# Mutating a minibinder against a barstar domain protein

The target is a barstar (barnase inhibitor) domain-containing protein from Actinomycetes.

Target sequence: MSYDLAVWEGQRPTDNRSAGRVFEDLYDRFLDDDDAVHPPTERISAFVGALLNRWRDATEDVEEASPWAAGPLICGAGGPLVYLPLRWDRAEEASAYVADLADSMGLVCFDVQENGLRP

Starting binder sequence: SVKKMLEIFLRELEDFIEEIEDIIDAIDNGDDPEEIEKKIRVAFIKLKRMAREFRYILREANQ

Modelled complex:
């Protein structure tokens, strides 16, 4: 079981319900297209790189010290959106870090499990 | 490597099976229908993510 977050570039939604609709729209447009490849934006790419500076990508995490439940992380990125599955046993620490980093980079962080913005 | 990516995917698949079993148990226990719908929606998003990851593995295998 994973704890999933979504992080995206764009205007911060005004409430959790509208954030959920934005999330589903971005996912459908940029991640749910079987035949299209949507390169991540520069800011999303930089965000992923910063996460990997804190914790190694899952494909290179020999000691299983990283909180990533999937890898490579960039595989979950498309256009202005990255979808981040976290290991359940690391989710409290890792989700807080991801949310703080996203905020510092002017990105929106959405908690898929709670269906709400972080913070 | 392709092998490492497949090993990660296998672990994700095992976790997904457990998630579906948990939803079935929740239905059998008479849990709130609204919570069951939410769990199914989250599971569907995870299934779509796993399909995207496997397609990436396929592209890497063709290298």
């Amino acid at each position: 079981m994973s704890y999933d977050l979504a992080v995206w570039e764009g205007q911060r939604p005004t409430d959790n319900r509208s954030a959920g609709r934005v999330f589903e729209d971005l996912y459908d447009r940029f991640l749910d297209d079987d035949d299209a490849v949507h390169p991540p934006t520069e800011r999303i790419s930089a965000f992923v790189g910063a996460l990997l500076n804190r914790w190694r990508d899952a494909t290179e995490d020999v000691e299983e010290a990283s909180p990533w439940a999937a890898g490579p992380l960039i595989c979950g990125a498309g256009g202005p959106l990255v979808y981040l599955p976290l290991r359940w046993d690391r989710a409290e620490e890792a989700s807080a870090y991801v949310a703080d980093l996203a905020d510092s980079m002017g990105l929106v962080c959405f908690d898929v499990q709670e269906n709400g913005l972080r913070p | 490597s392709v092998k490492k990516m497949l090993e990660i995917f296998l672990r994700e698949l095992e976790d997904f099976i457990e998630e579906i079993e948990d939803i079935i148990d929740a239905i059998d226990n008479g849990d709130d229908p609204e919570e069951i719908e939410k769990k199914i929606r989250v599971a569907f998003i995870k299934l779509k993510r796993m399909a995207r990851e496997f397609r990436y593995i396929l592209r890497e295998a063709n290298q």

All structures here are computed, and the changes in binding are predictions that no experiment has checked.

## Round 1

Mutating the binder's first helix with Ile8→Met and Arg11→Val is predicted to weaken binding. In the starting design, which serves as the baseline, Ile8 packs against target Ala58, Thr59 and Ala70, while Arg11 forms a salt bridge with target Glu64. The mutant cannot be placed reliably, so altered packing and the lost charge are only possible causes.

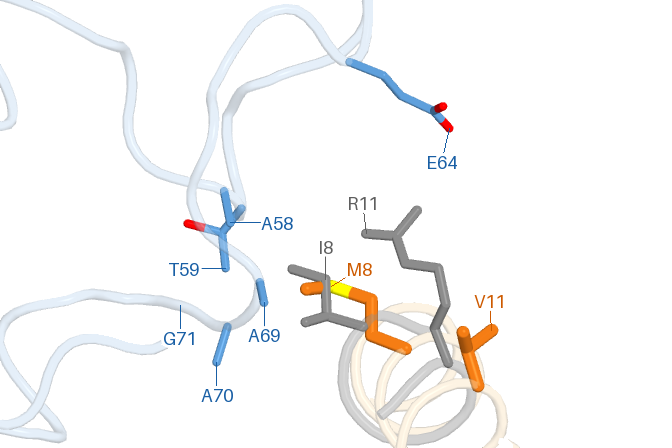
Ile8→Met and Arg11→Val near target Ala58, Thr59, Glu64 and Ala70, with old side chains gray, new ones orange and target residues blue. These views use one predicted model apiece and draw its polar contacts as dashes; the text goes by what most predictions agree on, which may be fewer bonds.

## Round 2

With Glu19→Asp and Arg55→Ile, computed binding holds about level, and the baseline stays. Ile55, in the second helix, loses arginine's salt bridge and hydrogen bond to target Asp34. New contacts may compensate: Asp19 rests against target Met1, and binder Glu18 hydrogen-bonds to that residue's backbone.

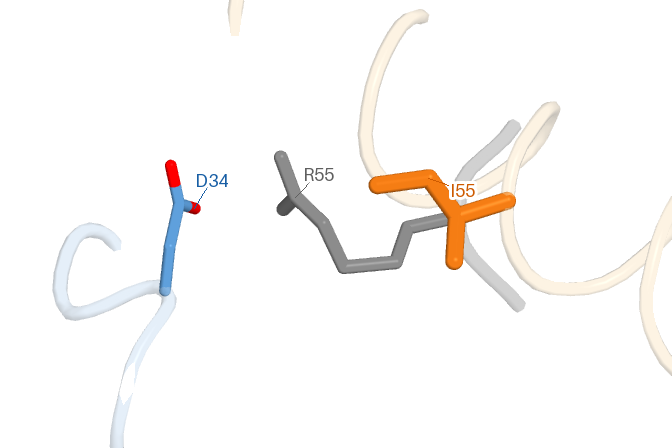
Arg55→Ile beside target Asp34.

## Round 3

Lys48→His and Glu53→Ile, both in the second helix, are predicted to destabilize the complex. Lys48 lies against target Tyr27 and pairs with target Asp28 and Asp32, whereas Glu53 only grazes the target. A shorter, mostly neutral histidine probably serves those acids poorly, although no dependable model of the mutant complex confirms this.

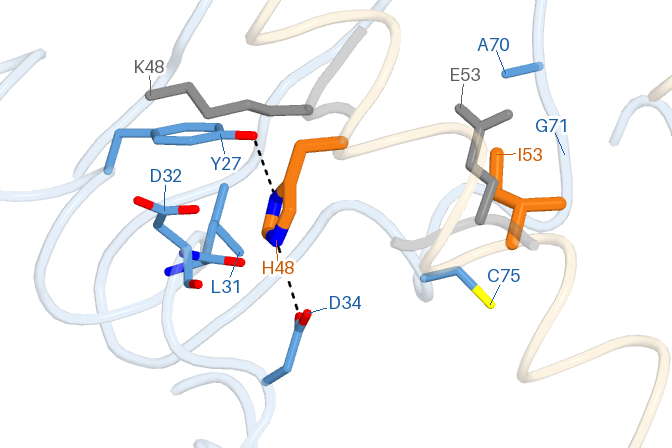
Lys48→His and Glu53→Ile with target Tyr27, Asp32, Ala70 and Cys75.

## Round 4

A binder carrying Ile45→Asp and Arg52→Met is less likely to bind, by the model. Ile45 sits against target Phe23, Tyr27 and Tyr83, and Arg52 hydrogen-bonds to the target backbone at Leu31, Cys75 and Ala77. The mutant's placement is uncertain. Burying a carboxylate among aromatic rings is a plausible penalty, but the two mutations are not separated.

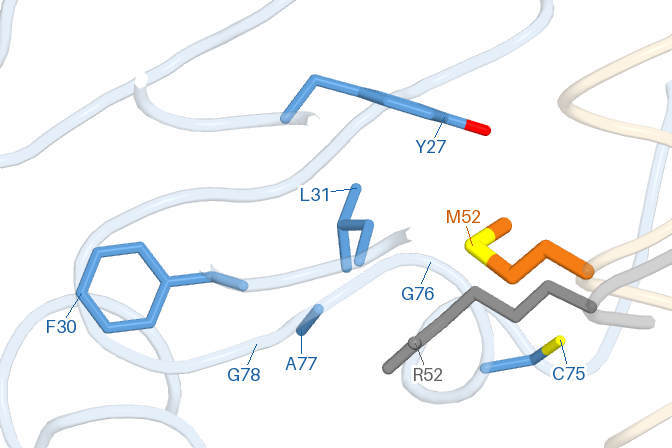
Arg52→Met among target Leu31, Cys75 and Ala77.

## Round 5

Arg41→Lys and Arg55→Lys leave predicted affinity about the same and are not kept. Position 41 loses a marginal contact with target Glu24, and Lys55 only brushes target Asp34. As in round 2, the salt bridge at position 55 appears dispensable.

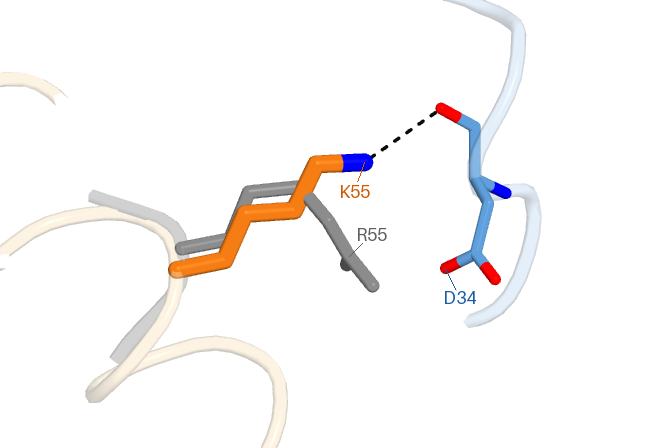
Arg55→Lys next to target Asp34.

## Round 6

After the charge reversals Lys4→Glu and Asp15→Lys, computed binding goes down. In the baseline's first helix, Lys4 leans on target Thr59, and Asp15 hydrogen-bonds to the backbone of target Met1. Lysine's side chain cannot accept a hydrogen bond as aspartate's can, which may matter, but the mutant complex is too uncertain to tell.

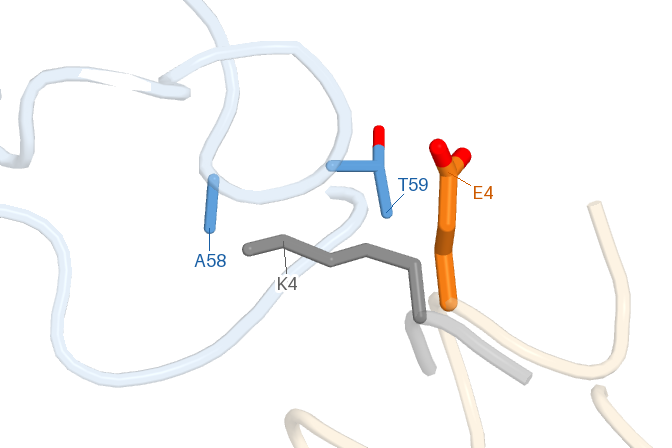
Lys4→Glu near target Ala58 and Thr59.

## Round 7

Met5→Gln and Arg55→Lys are predicted to neither strengthen nor weaken binding appreciably, so the baseline stands. Methionine's packing against target Pro72 fades to a light touch with the polar glutamine, apparently at little cost. This time Lys55 preserves the salt bridge to target Asp34.

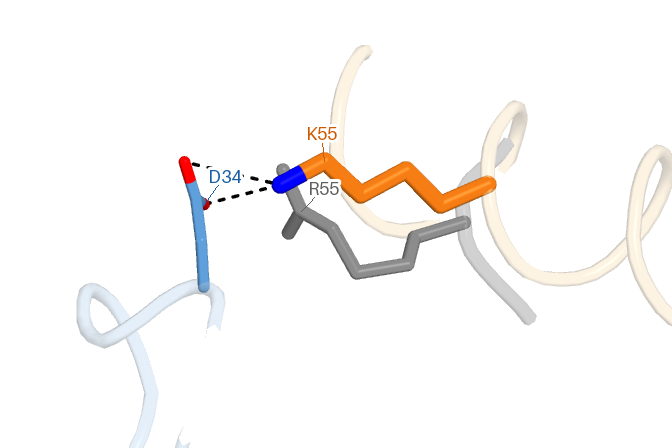
Arg55→Lys with target Asp34.

## Round 8

With Arg41→Asn and Tyr56→His, the predicted stability of the complex hardly moves, and neither is retained. Asn41 makes no lasting contact. Tyr56 spans target Pro72 and Cys75, while the smaller histidine reaches only Cys75, and binder Arg52 loses its hydrogen bond to target Ala77. These losses seem tolerable.

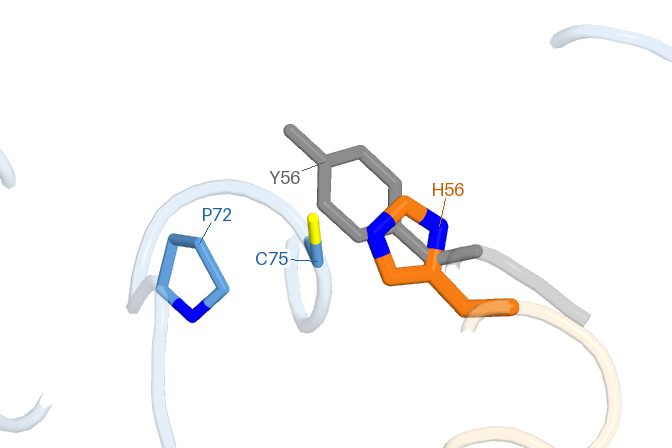
Tyr56→His beside target Pro72 and Cys75.

## Round 9

Val42→Ser and Lys46→Met decrease predicted affinity. Val42 merely skims target Val112 and Gln113, but Lys46 lies against target Asp4 and hydrogen-bonds to the backbone of target Ser2. Methionine lacks the charged amino group suited to that site, a possible explanation given that no trustworthy bound arrangement emerges.

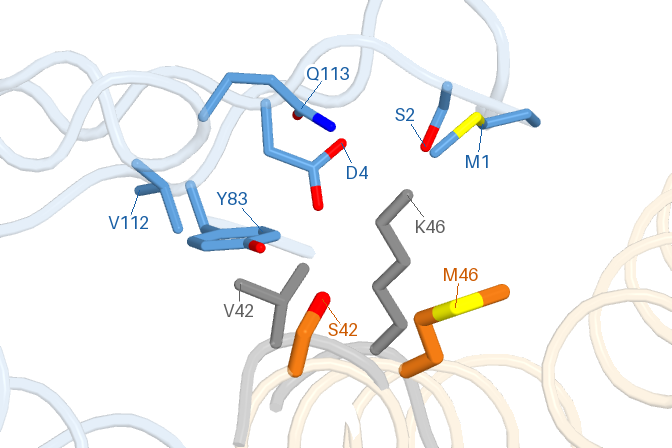
Lys46→Met and Val42→Ser with target Ser2, Asp4, Val112 and Gln113.

## Round 10

Pairing Ile8→Met with Glu19→His is predicted to weaken binding. Ile8 packs against target Ala58, Thr59 and Ala70, while Glu19 scarcely reaches target Met1. Neither design containing Met8 can be positioned with confidence, which suggests that this patch prefers branched isoleucine, although the mutation has not been tested alone.

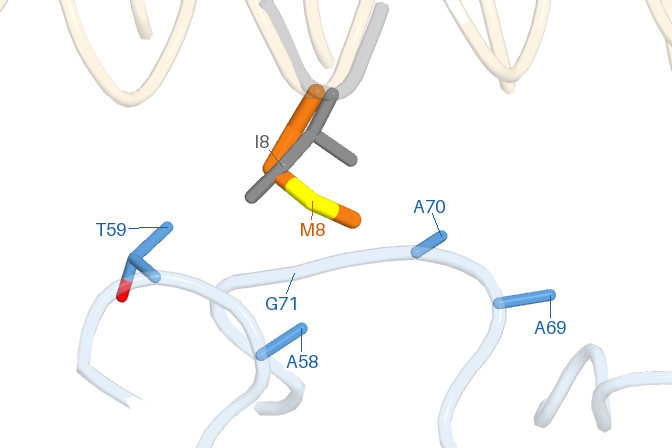
Ile8→Met near target Ala58, Thr59 and Ala70.

## Round 11

Arg52→Leu and Tyr56→Trp make the binder about as likely to bind, by the model, and the baseline is unchanged. Leu52 gives up arginine's hydrogen bonds but still touches target Leu31, and Trp56 rests on target Cys75. Binder Arg49 also loses its salt bridge to target Asp4. Nonpolar packing may make up for the missing polar contacts.

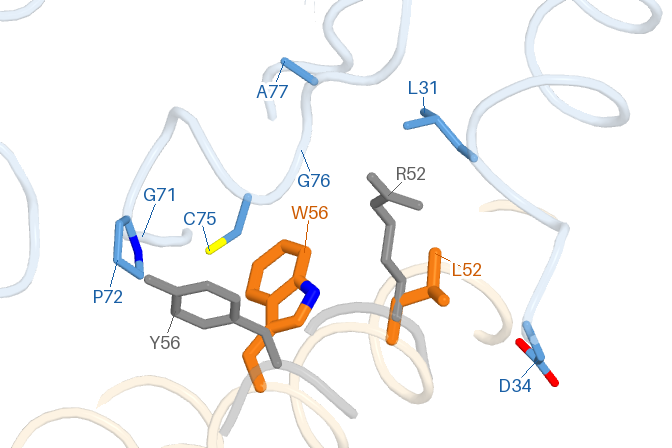
Arg52→Leu and Tyr56→Trp with target Leu31, Pro72 and Cys75.

## Round 12

With Glu12→Gln and Ile17→Arg in the first helix, predicted affinity increases, and this design becomes the baseline. Gln12 packs against target Ala70 as glutamate does, and position 17 has no steady contact before or after. Elsewhere, binder Glu18 gains a hydrogen bond to the backbone of target Met1, and binder Glu53 settles against target Cys75. The mutated residues' own contacts do not explain the gain, but both make the binder's net charge more positive, which may suit this acidic target.

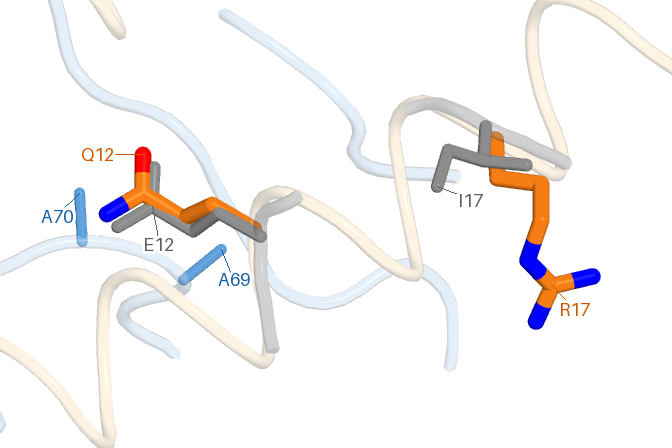
Glu12→Gln and Ile17→Arg with target Ala69 and Ala70.

## Round 13

Arg49→Val and Arg52→Trp leave computed binding essentially unchanged and are set aside. Val49 keeps contact with target Tyr27 and Tyr83 but cannot form a salt bridge with target Asp4. Trp52 retains packing against target Leu31 and a hydrogen bond to the backbone of target Cys75. Neither arginine seems essential when its replacement still packs.

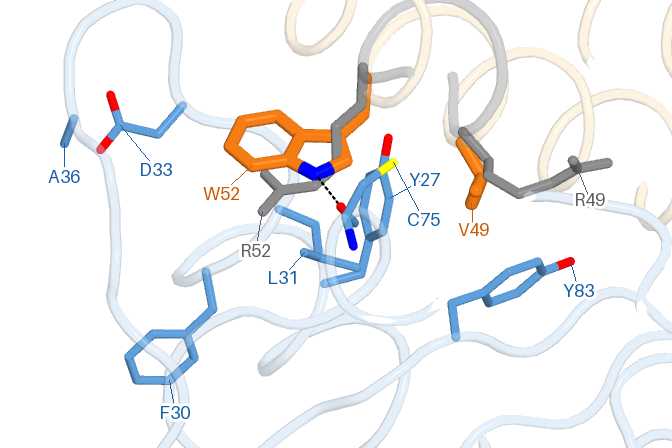
Arg52→Trp and Arg49→Val among target Tyr27, Leu31, Cys75 and Tyr83.

## Round 14

Asp15→Leu and Arg52→Leu are predicted to destabilize the complex greatly. Leu15 hardly reaches target Met1, whose backbone loses its hydrogen bonds to binder positions 15 and 18. Leu52 keeps only the packing against target Leu31. Because Leu52 is tolerated in round 11, suspicion falls on losing Asp15, or on losing polar contacts from both helices at once.

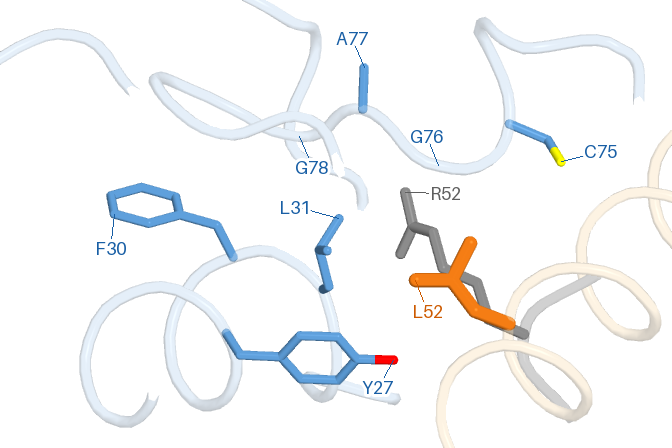
Arg52→Leu near target Leu31, Cys75 and Ala77.

## Round 15

When Met50→Ile joins Arg55→Lys, computed binding goes up, and both enter the baseline. Position 50 has no steady target contact in either form, and Lys55 keeps the salt bridge to target Asp34. Binder Asp22 now meets target Met1, while binder Arg49 and Glu53 lose packing against target Pro85 and Cys75, respectively. Earlier pairs containing Lys55 are neutral, so Ile50 may help indirectly, perhaps by adjusting how the helices sit.

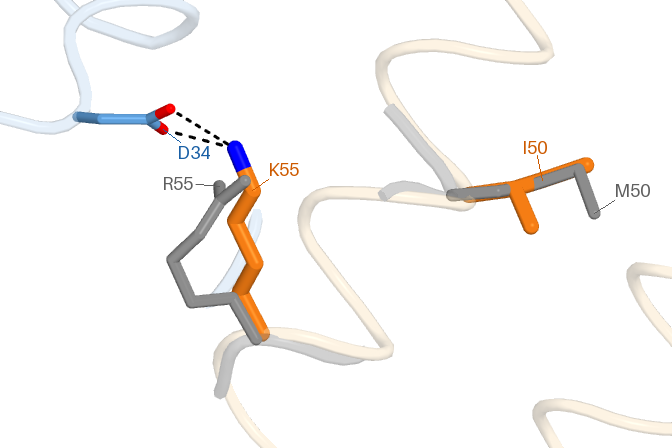
Arg55→Lys and Met50→Ile with target Asp34.

## Round 16

Glu53→Ser and the reversion Lys55→Arg are predicted to strengthen binding, giving a new baseline. Glu53 grazes target Ala70, Gly71, Pro72 and Cys75, whereas serine brushes only Cys75. Arg55 adds packing to the salt bridge with target Asp34, and binder Arg49 gains contact with target Gly76. Removing an unpaired carboxylate may help, though the credit cannot be divided.

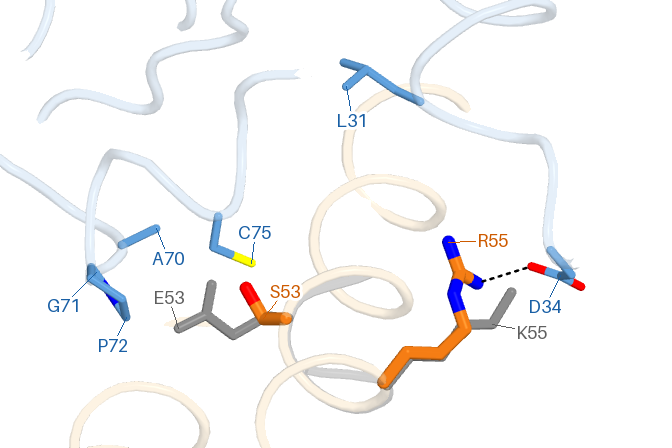
Lys55→Arg and Glu53→Ser with target Asp34, Ala70, Pro72 and Cys75.

## Round 17

Arg11→Phe and Arg55→Met make the design less likely to bind, by the model. In the baseline, Arg11 now only skims target Glu64, and Arg55 pairs with target Asp34; neither replacement holds a contact. Losing that pair is tolerated earlier, so the cost may come from position 11 or from removing two positive charges together.

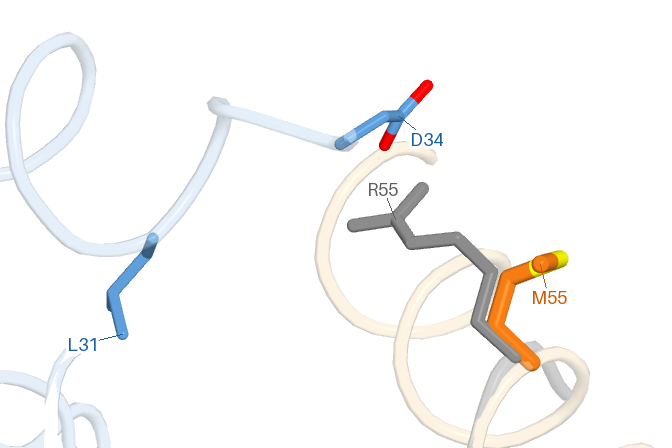
Arg55→Met beside target Leu31 and Asp34.

## Round 18

With Ile45→Trp and Arg55→Tyr, predicted affinity stays about level, and the baseline is kept. Trp45 still packs against target Phe23 and Tyr27 but trades target Tyr83 for Glu24, while Tyr55 lets go of target Asp34. A new salt bridge between binder Arg41 and target Glu24 may offset one lost between binder Lys48 and target Asp28.

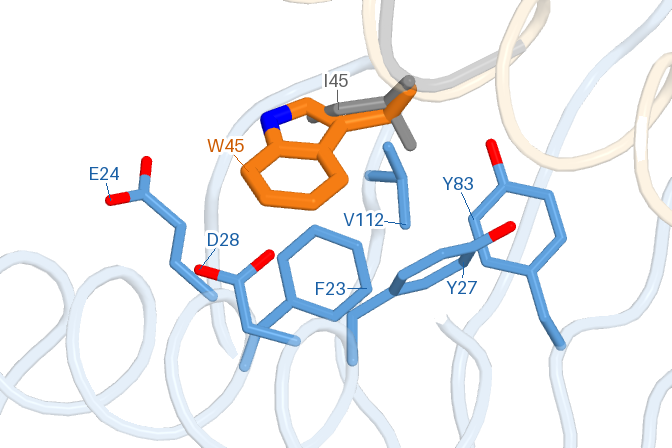
Ile45→Trp among target Phe23, Glu24, Tyr27 and Tyr83.

## The final design

The best design is the baseline from round 16, with predicted binding far stronger than at the start and a confidently modeled interface. It carries Glu12→Gln, Ile17→Arg, Met50→Ile and Glu53→Ser.

Final binder sequence: SVKKMLEIFLRQLEDFREEIEDIIDAIDNGDDPEEIEKKIRVAFIKLKRIARSFRYILREANQ

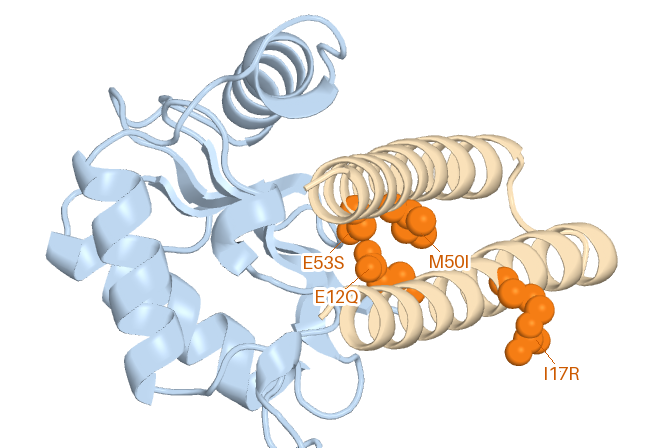
The final complex, with the target pale blue, the binder pale orange and side chains that differ from the start as orange spheres.

## What the target wants from a binder

Because mutations come in pairs, preferences at single positions are inferences. On the first helix, the predictions favor branched Ile8 against target Ala58, Thr59 and Ala70, and hydrogen-bond acceptors at positions 15 and 18 for the backbone of target Met1.

On the second helix, they favor a hydrophobic residue at 45 against the target's aromatic patch, Lys46 near target Ser2 and Asp4, and Lys48 beside target Asp28 and Asp32. Arg49, Arg52 and Tyr56 also carry the interface but accept some replacements that preserve packing. Arg55 suits target Asp34, although its salt bridge appears optional.

The predicted gains accompany changes at the edge of the interface or away from it, often ones that reduce negative charge. The models argue against methionine at 8, an acid at 45, replacing Asp15 with leucine or lysine, and removing the positive charge from 46, from 48, or from 11 and 55 together.